Researcher: The target is the N-6 adenine-specific DNA methylase YitW from Fructobacillus.

Target sequence: MANQKEMQKKITTSLSRVIDPELKIDIVNLGLINQVTVQGNRAIVDLTLTTLGCPLTKILENDIRNQLLSLSEIQEVEVVLTWEPAWNRGRLSPYARIALGL

Starting nanobody sequence: EVQLVESGGGLVQPGGSLRLSCAASGFDFDFAAMSWVRQAPGKGLEWVATIIAFNDGTDYVDSVKGRFTISRDNAKKSLYLQMNSLRAEDTAVYYCAKRDGYDRSYYSRGQGTLVTVSS

Modeller: All structures and binding effects here are computed predictions, not measurements.

Researcher: What does I52N do? The binder's Ile52, in CDR2, rests against the target's Gly31, Asn34 and Arg91.

Modeller: It is expected to reduce affinity sharply, so the starting design stays. The variant cannot be placed reliably on the target. Isoleucine probably provides a close nonpolar fit that a polar amide cannot reproduce.

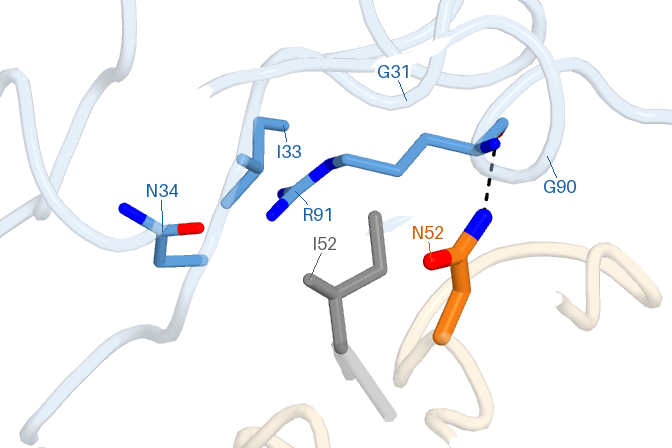
I52N near target Gly31, Asn34 and Arg91, with the old side chain gray, the new one orange and target residues blue. In every panel, a dashed line is a polar contact in that particular model; the description keeps to bonds found in a majority of the models.

Researcher: And F54N? Phe54, also in CDR2, touches the target's Ile11, Thr12, Ile33, Gln35 and Val36.

Modeller: By the model, this variant is far less likely to bind, and it is dropped. Its binding position is uncertain, but asparagine would presumably leave this largely hydrophobic patch poorly filled.

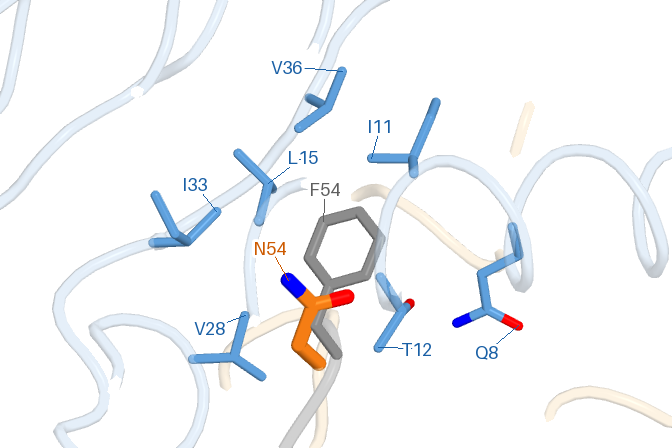
F54N laid onto the earlier pose, near target Ile11, Thr12, Ile33 and Val36.

Researcher: What about D59L+R104M? Asp59 in CDR2 hydrogen-bonds to target Asn88, and Arg104 in CDR3 lies against target Val80.

Modeller: The pair is expected to enhance affinity greatly, making this the best design so far. Leu59 meets the target's Pro85, Asn88 and Arg91, while Met104 covers its Asp46, Val80 and Thr82. Binder Thr50 gains contact with target Pro85, and binder Arg99 forms a salt bridge with target Asp46, though binder Asn55 loses its packing against target Val28. Nonpolar side chains may fit these surfaces better, but this variant cannot divide the credit between them.

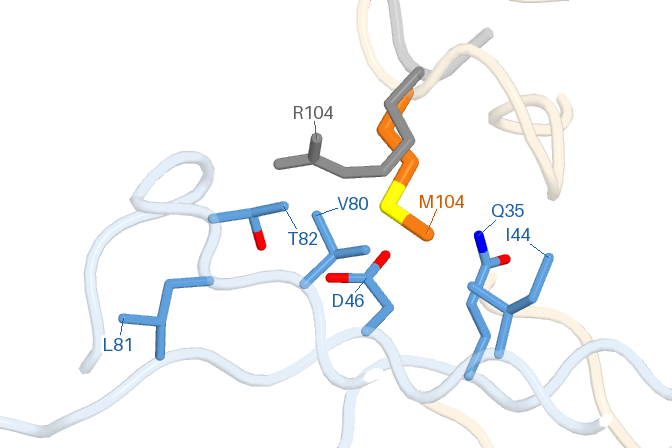
R104M beside target Asp46, Val80 and Thr82.

Researcher: With both carried forward, what follows from I52N+M104K? Binder Ile52 contacts target Gly31, Asn34 and Arg91, and binder Met104 contacts target Asp46, Val80 and Thr82.

Modeller: Binding becomes much less likely in the model, and neither mutation is kept. No dependable complex emerges. I52N was already very damaging alone, so the lysine's effect is unknown.

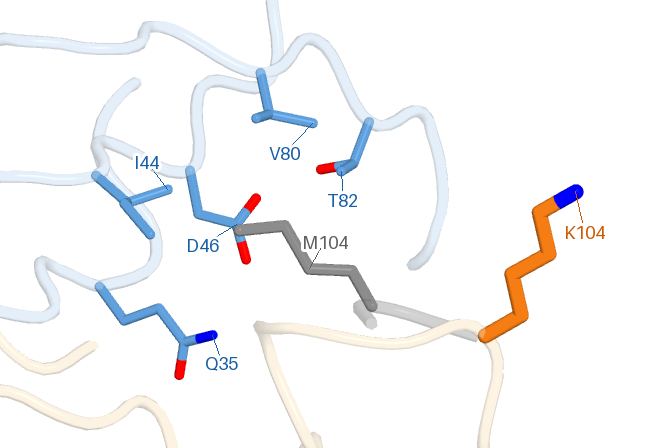
M104K laid onto the earlier pose, near target Asp46, Val80 and Thr82.

Researcher: How does D100G+Y102F fare in CDR3? Asp100 grazes target Gln35. Tyr102 lies across the target's Thr37, Gln39 and Ile44, and hydrogen-bonds to that glutamine.

Modeller: Predicted affinity is about the same, and the variant is not adopted. The Gly100 backbone hydrogen-bonds to target Gln35, and Phe102 keeps the ring's contacts without the hydroxyl's bond. The ring may matter more than the hydroxyl, although the mutations could offset each other.

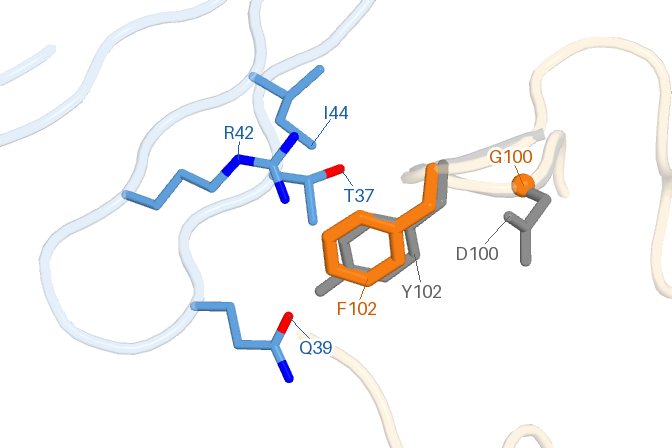
D100G+Y102F with target Thr37, Gln39 and Ile44.

Researcher: In the same loop, what about R99Y+G101A? Arg99 pairs with target Asp46 and hydrogen-bonds to the backbone of target Glu84. Gly101 only brushes the target's Gln35, Thr37 and Ile44.

Modeller: These mutations are expected to reduce affinity severely and are discarded. The model finds no convincing placement. Losing the salt bridge is a plausible cause, but the added methyl at 101 could also crowd or reshape the loop.

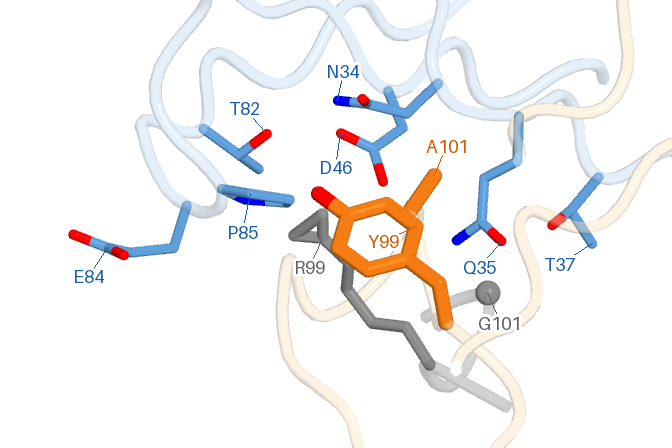
R99Y+G101A laid onto the earlier pose, near target Gln35, Asp46 and Glu84.

Researcher: And N55P+R99E? Asn55 in CDR2 hydrogen-bonds to the target backbone at Val28 and Arg91, while binder Arg99 engages target Asp46 and Glu84.

Modeller: The model makes this variant far less likely to bind, so it is set aside. Its contacts cannot be assigned. Glutamate would bring a negative charge toward target Asp46, while proline lacks asparagine's hydrogen-bonding amide and restricts the backbone. Either could be responsible.

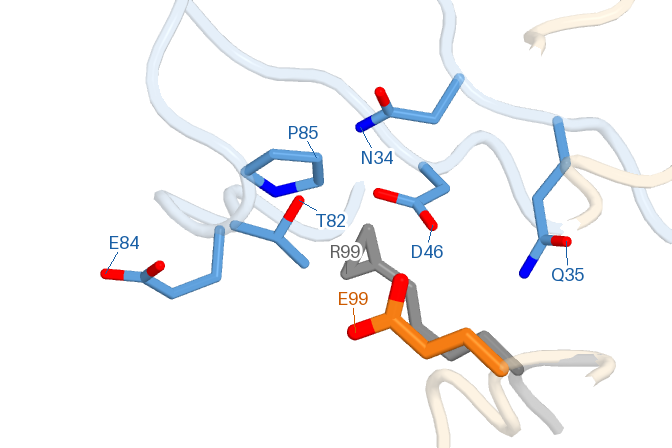
R99E laid onto the earlier pose, near target Asp46, Thr82 and Glu84.

Researcher: What does M104Y do, where the binder's methionine touches target Asp46, Val80 and Thr82?

Modeller: Expected affinity is essentially unchanged, and methionine stays. Tyrosine reaches the same residues, suggesting that either a ring or a flexible uncharged chain can cover this surface.

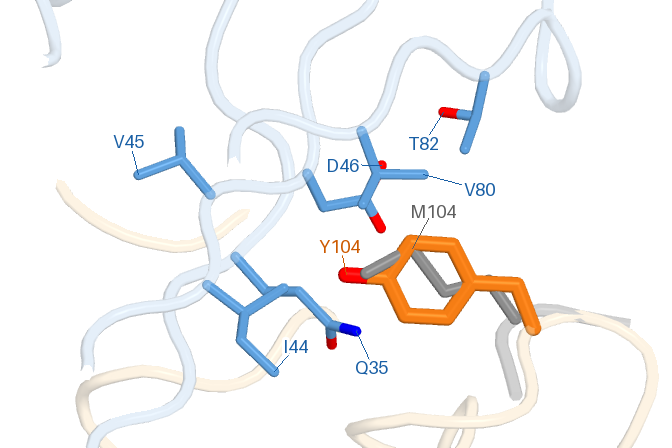
M104Y beside target Asp46, Val80 and Thr82.

Researcher: How about G57A? Gly57 in CDR2 makes only glancing contact with target Gly90 and Arg91.

Modeller: It is expected to reduce affinity, so glycine remains. Ala57 presses against target Arg91 and binder Leu59 reaches target Gly90, but the backbone hydrogen bond between binder Thr58 and that glycine disappears. The methyl probably shifts the loop, costing more than the added contact returns.

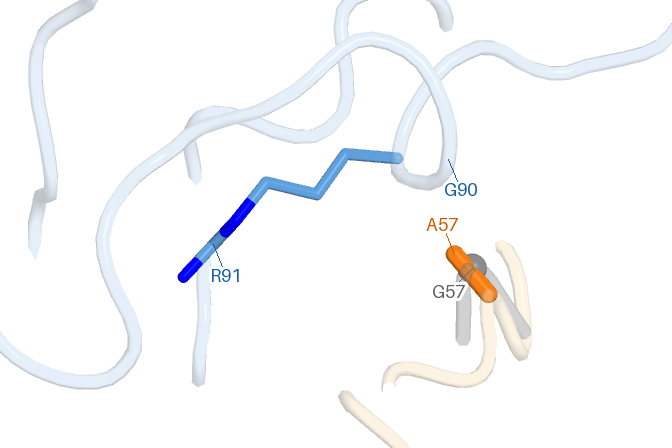
G57A beside target Gly90 and Arg91.

Researcher: In CDR1, Asp30 touches target Gln8 and hydrogen-bonds to it through its own backbone. What happens with D30F?

Modeller: This variant is more likely to bind, by the model, and becomes the best design so far. Phe30 lies against target Gln8, which now hydrogen-bonds to binder Asp28. Binder Phe54 gains contact with target Thr12 and Leu15 while leaving Gln35. The benefit may come from better seating along the target's helix as well as from the ring itself.

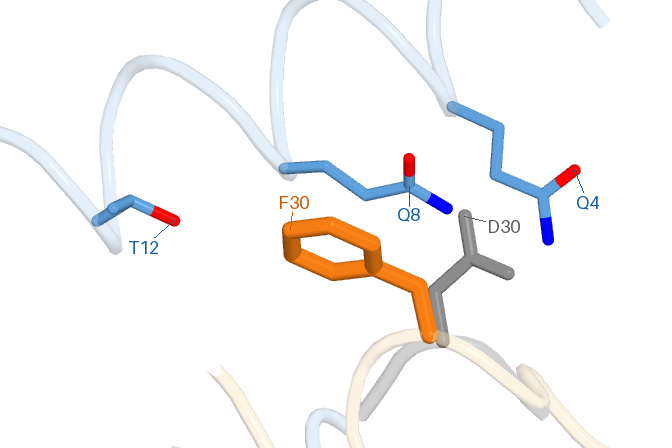
D30F with target Gln4, Gln8 and Thr12.

Researcher: With Phe30 in place, what about F31Y next door? Phe31 sits among the target's Gln8, Ile11, Val36 and Val38, and shares a backbone hydrogen bond with Val36.

Modeller: The model finds binding about equally likely, and Phe31 stays. Tyrosine preserves all those interactions, so the hydroxyl seems tolerated without adding anything.

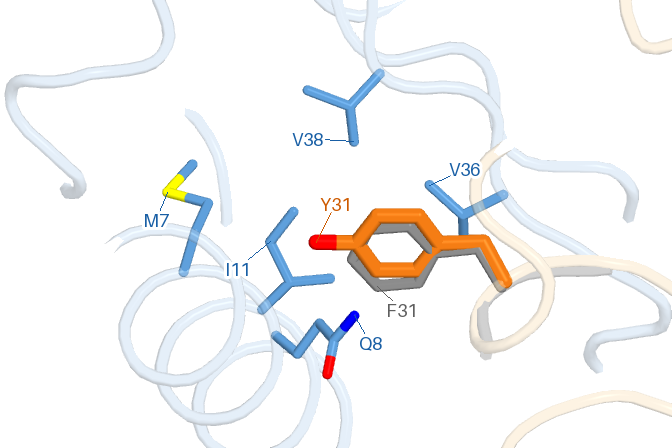
F31Y among target Gln8, Ile11, Val36 and Val38.

Researcher: M104R restores the original CDR3 residue, replacing the methionine that covers target Asp46, Val80 and Thr82. What is the result?

Modeller: The reversal is expected to reduce affinity and is not kept. Of those partners, arginine retains only Val80. Binder Ala33 loses contact with target Asn34, and binder Arg99 and Asp100 lose interactions with target Gln35. This supports a contribution from Met104 itself, probably because an uncharged side chain, like tyrosine too, covers the patch without bringing another positive charge near binder Arg99.

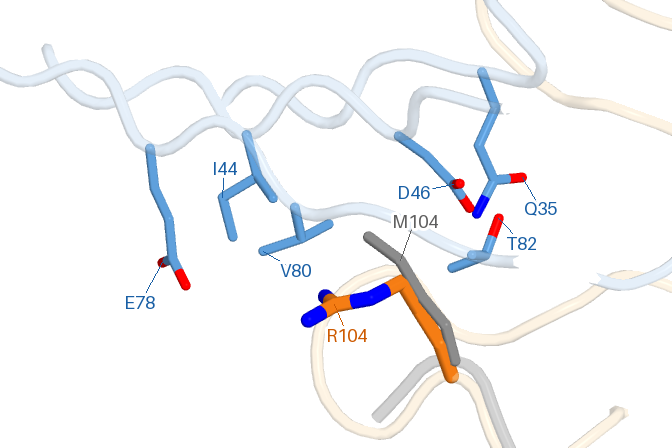
M104R near target Gln35, Asp46, Val80 and Thr82.

Researcher: What of N55Y, at the CDR2 asparagine that bonds to the backbone of target Val28 and Arg91?

Modeller: Binding is far less likely, by the model, so Asn55 stays. No trustworthy arrangement is found. A bulky ring probably cannot fit where the short amide reaches the target backbone.

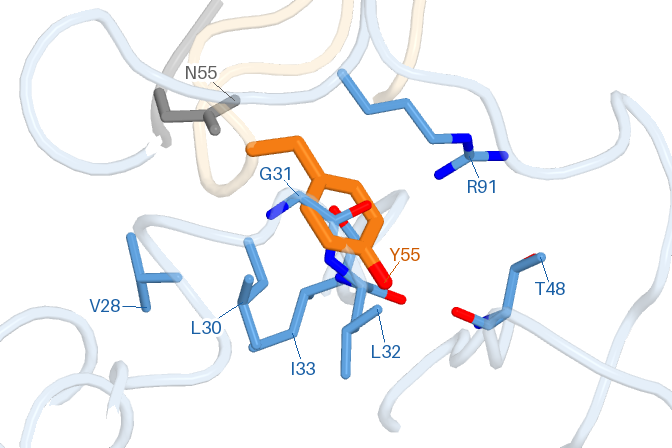
N55Y laid onto the earlier pose, near target Val28, Gly31 and Arg91.

Researcher: And F31Q? That replaces the CDR1 ring touching target Gln8, Ile11, Val36 and Val38.

Modeller: Glutamine is expected to reduce affinity and is not carried forward. It keeps the contact with target Gln8 and the backbone bond to Val36, but loses the hydrophobic packing. Binder Asp28 gains packing against target Gln8 while losing its bond to Gln4, and binder Arg99 and Asp100 lose interactions with target Gln35. Since tyrosine is tolerated, the ring's coverage of this nonpolar patch seems to be what counts.

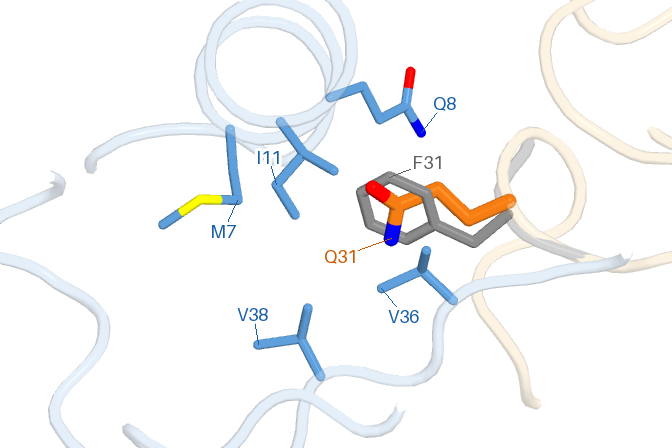
F31Q among target Gln8, Ile11, Val36 and Val38.

Researcher: How does I52G+Y102H do? Binder Ile52 meets target Gly31, Asn34 and Arg91, and binder Tyr102 meets target Thr37, Gln39 and Ile44.

Modeller: In the model it is much less likely to bind, and the best design so far stands. The complex is too uncertain to interpret. Removing the isoleucine side chain is a reasonable suspect, given I52N, but histidine's share cannot be separated.

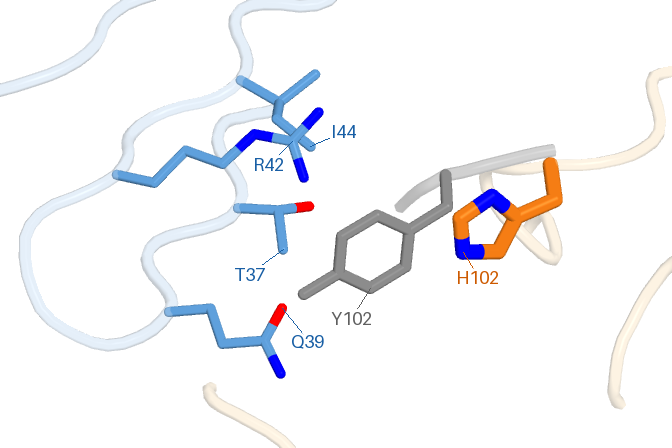
Y102H laid onto the earlier pose, near target Thr37, Gln39 and Ile44.

Researcher: What about F30L+L59Y? Phe30 in CDR1 touches target Gln8, and Leu59 in CDR2 now touches target Pro85 and Arg91.

Modeller: Together they are expected to reduce affinity greatly, so both are dropped. Leu30 reaches target Lys5 and Gln8, and Tyr59 keeps leucine's partners. Binder Phe31 trades packing against target Val36 for Met7, and binder Phe54 regains target Gln35. Binder Asp28 loses its bond to target Gln8, and binder Thr50 leaves target Pro85. These mixed changes do not readily explain so large a loss, or show which mutation causes it.

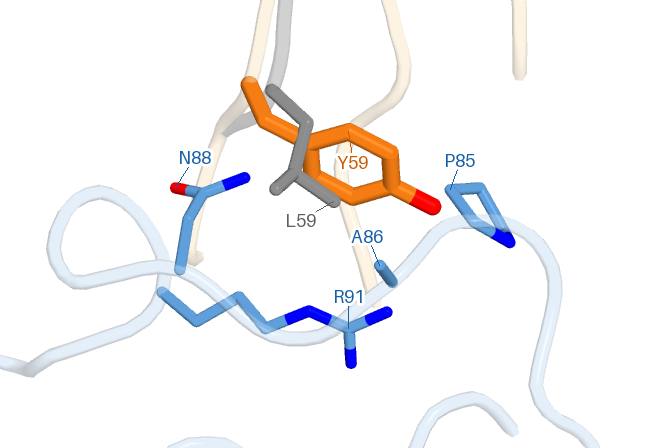
L59Y near target Pro85, Asn88 and Arg91.

Researcher: Ala33 in CDR1 sits against target Asn34, and its backbone hydrogen-bonds to target Gln35. What does A33H do?

Modeller: It makes binding far less likely, by the model, and alanine is retained. The variant has no well-defined position on the target. There is probably too little room for an imidazole ring where the binder's backbone approaches so closely.

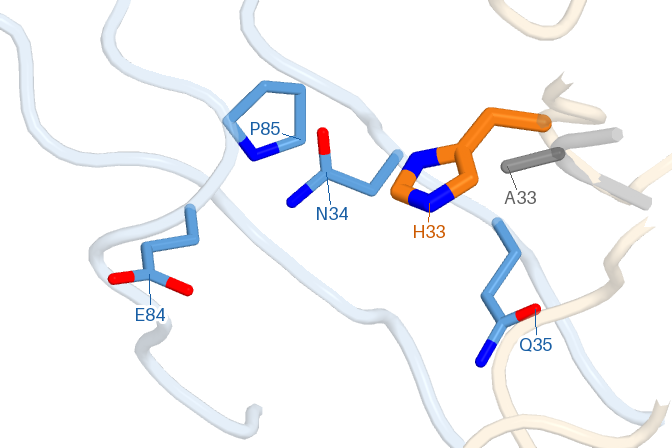
A33H with target Asn34, Gln35, Glu84 and Pro85.

Researcher: And D28N? Asp28 in CDR1 rests against target Gln4 and hydrogen-bonds to both it and target Gln8.

Modeller: Predicted affinity hardly moves, and Asp28 stays. Asn28 only skims those glutamines, which suggests that the hydrogen bonds add little, perhaps because water can replace them.

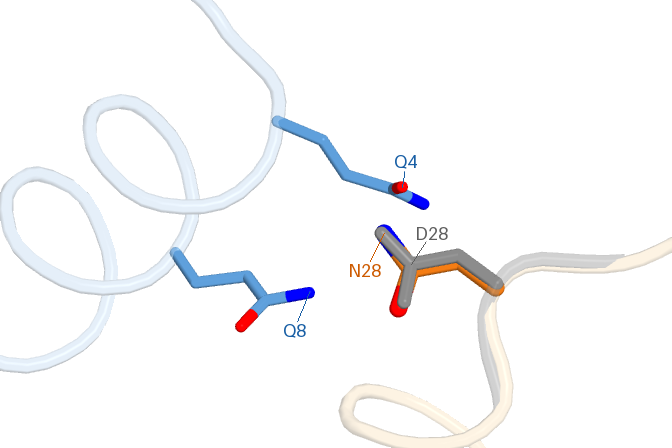
D28N beside target Gln4 and Gln8.

Researcher: Which design is best overall?

Modeller: The one carrying D30F+D59L+R104M. By the model, it is far more likely to bind than the starting nanobody, and its interface is predicted with confidence.

Its sequence: EVQLVESGGGLVQPGGSLRLSCAASGFDFFFAAMSWVRQAPGKGLEWVATIIAFNDGTLYVDSVKGRFTISRDNAKKSLYLQMNSLRAEDTAVYYCAKRDGYDMSYYSRGQGTLVTVSS

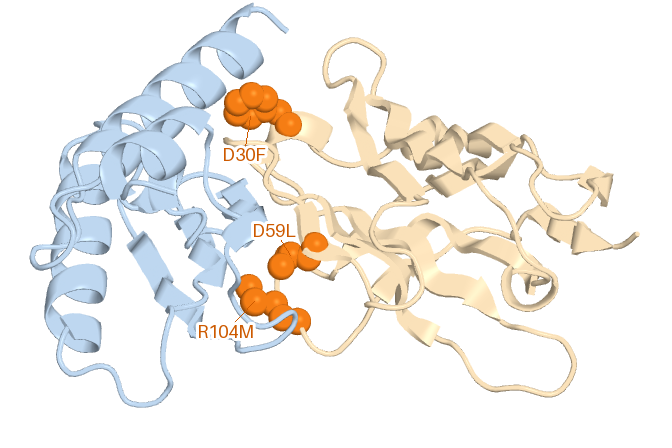
The whole final complex, with the target pale blue, the binder pale orange and the side chains that differ from the start as orange spheres.

Researcher: What does this target want from a binder?

Modeller: The predictions favor hydrophobic packing held in register by backbone hydrogen bonds to the target's Asn34, Val36 and Gly90. Aromatic rings at binder positions 31 and 54 cover the nonpolar surface around target Ile11, Leu15, Ile33 and Val36, while binder Ile52 fits against target Gly31, Asn34 and Arg91. On the binder, phenylalanine is preferred to aspartate at 30, and methionine or tyrosine suits 104. Binder Leu59 against target Pro85, binder Arg99 paired with target Asp46, and a ring at binder 102 over target Ile44 also look worth keeping, though that evidence comes from paired mutations.

They also favor keeping the binder's Ala33 and Gly57 small and its Asn55 amide in reach of the target backbone. They disfavor added bulk at those positions, polar amides at 31, 52 or 54, and arginine at 104.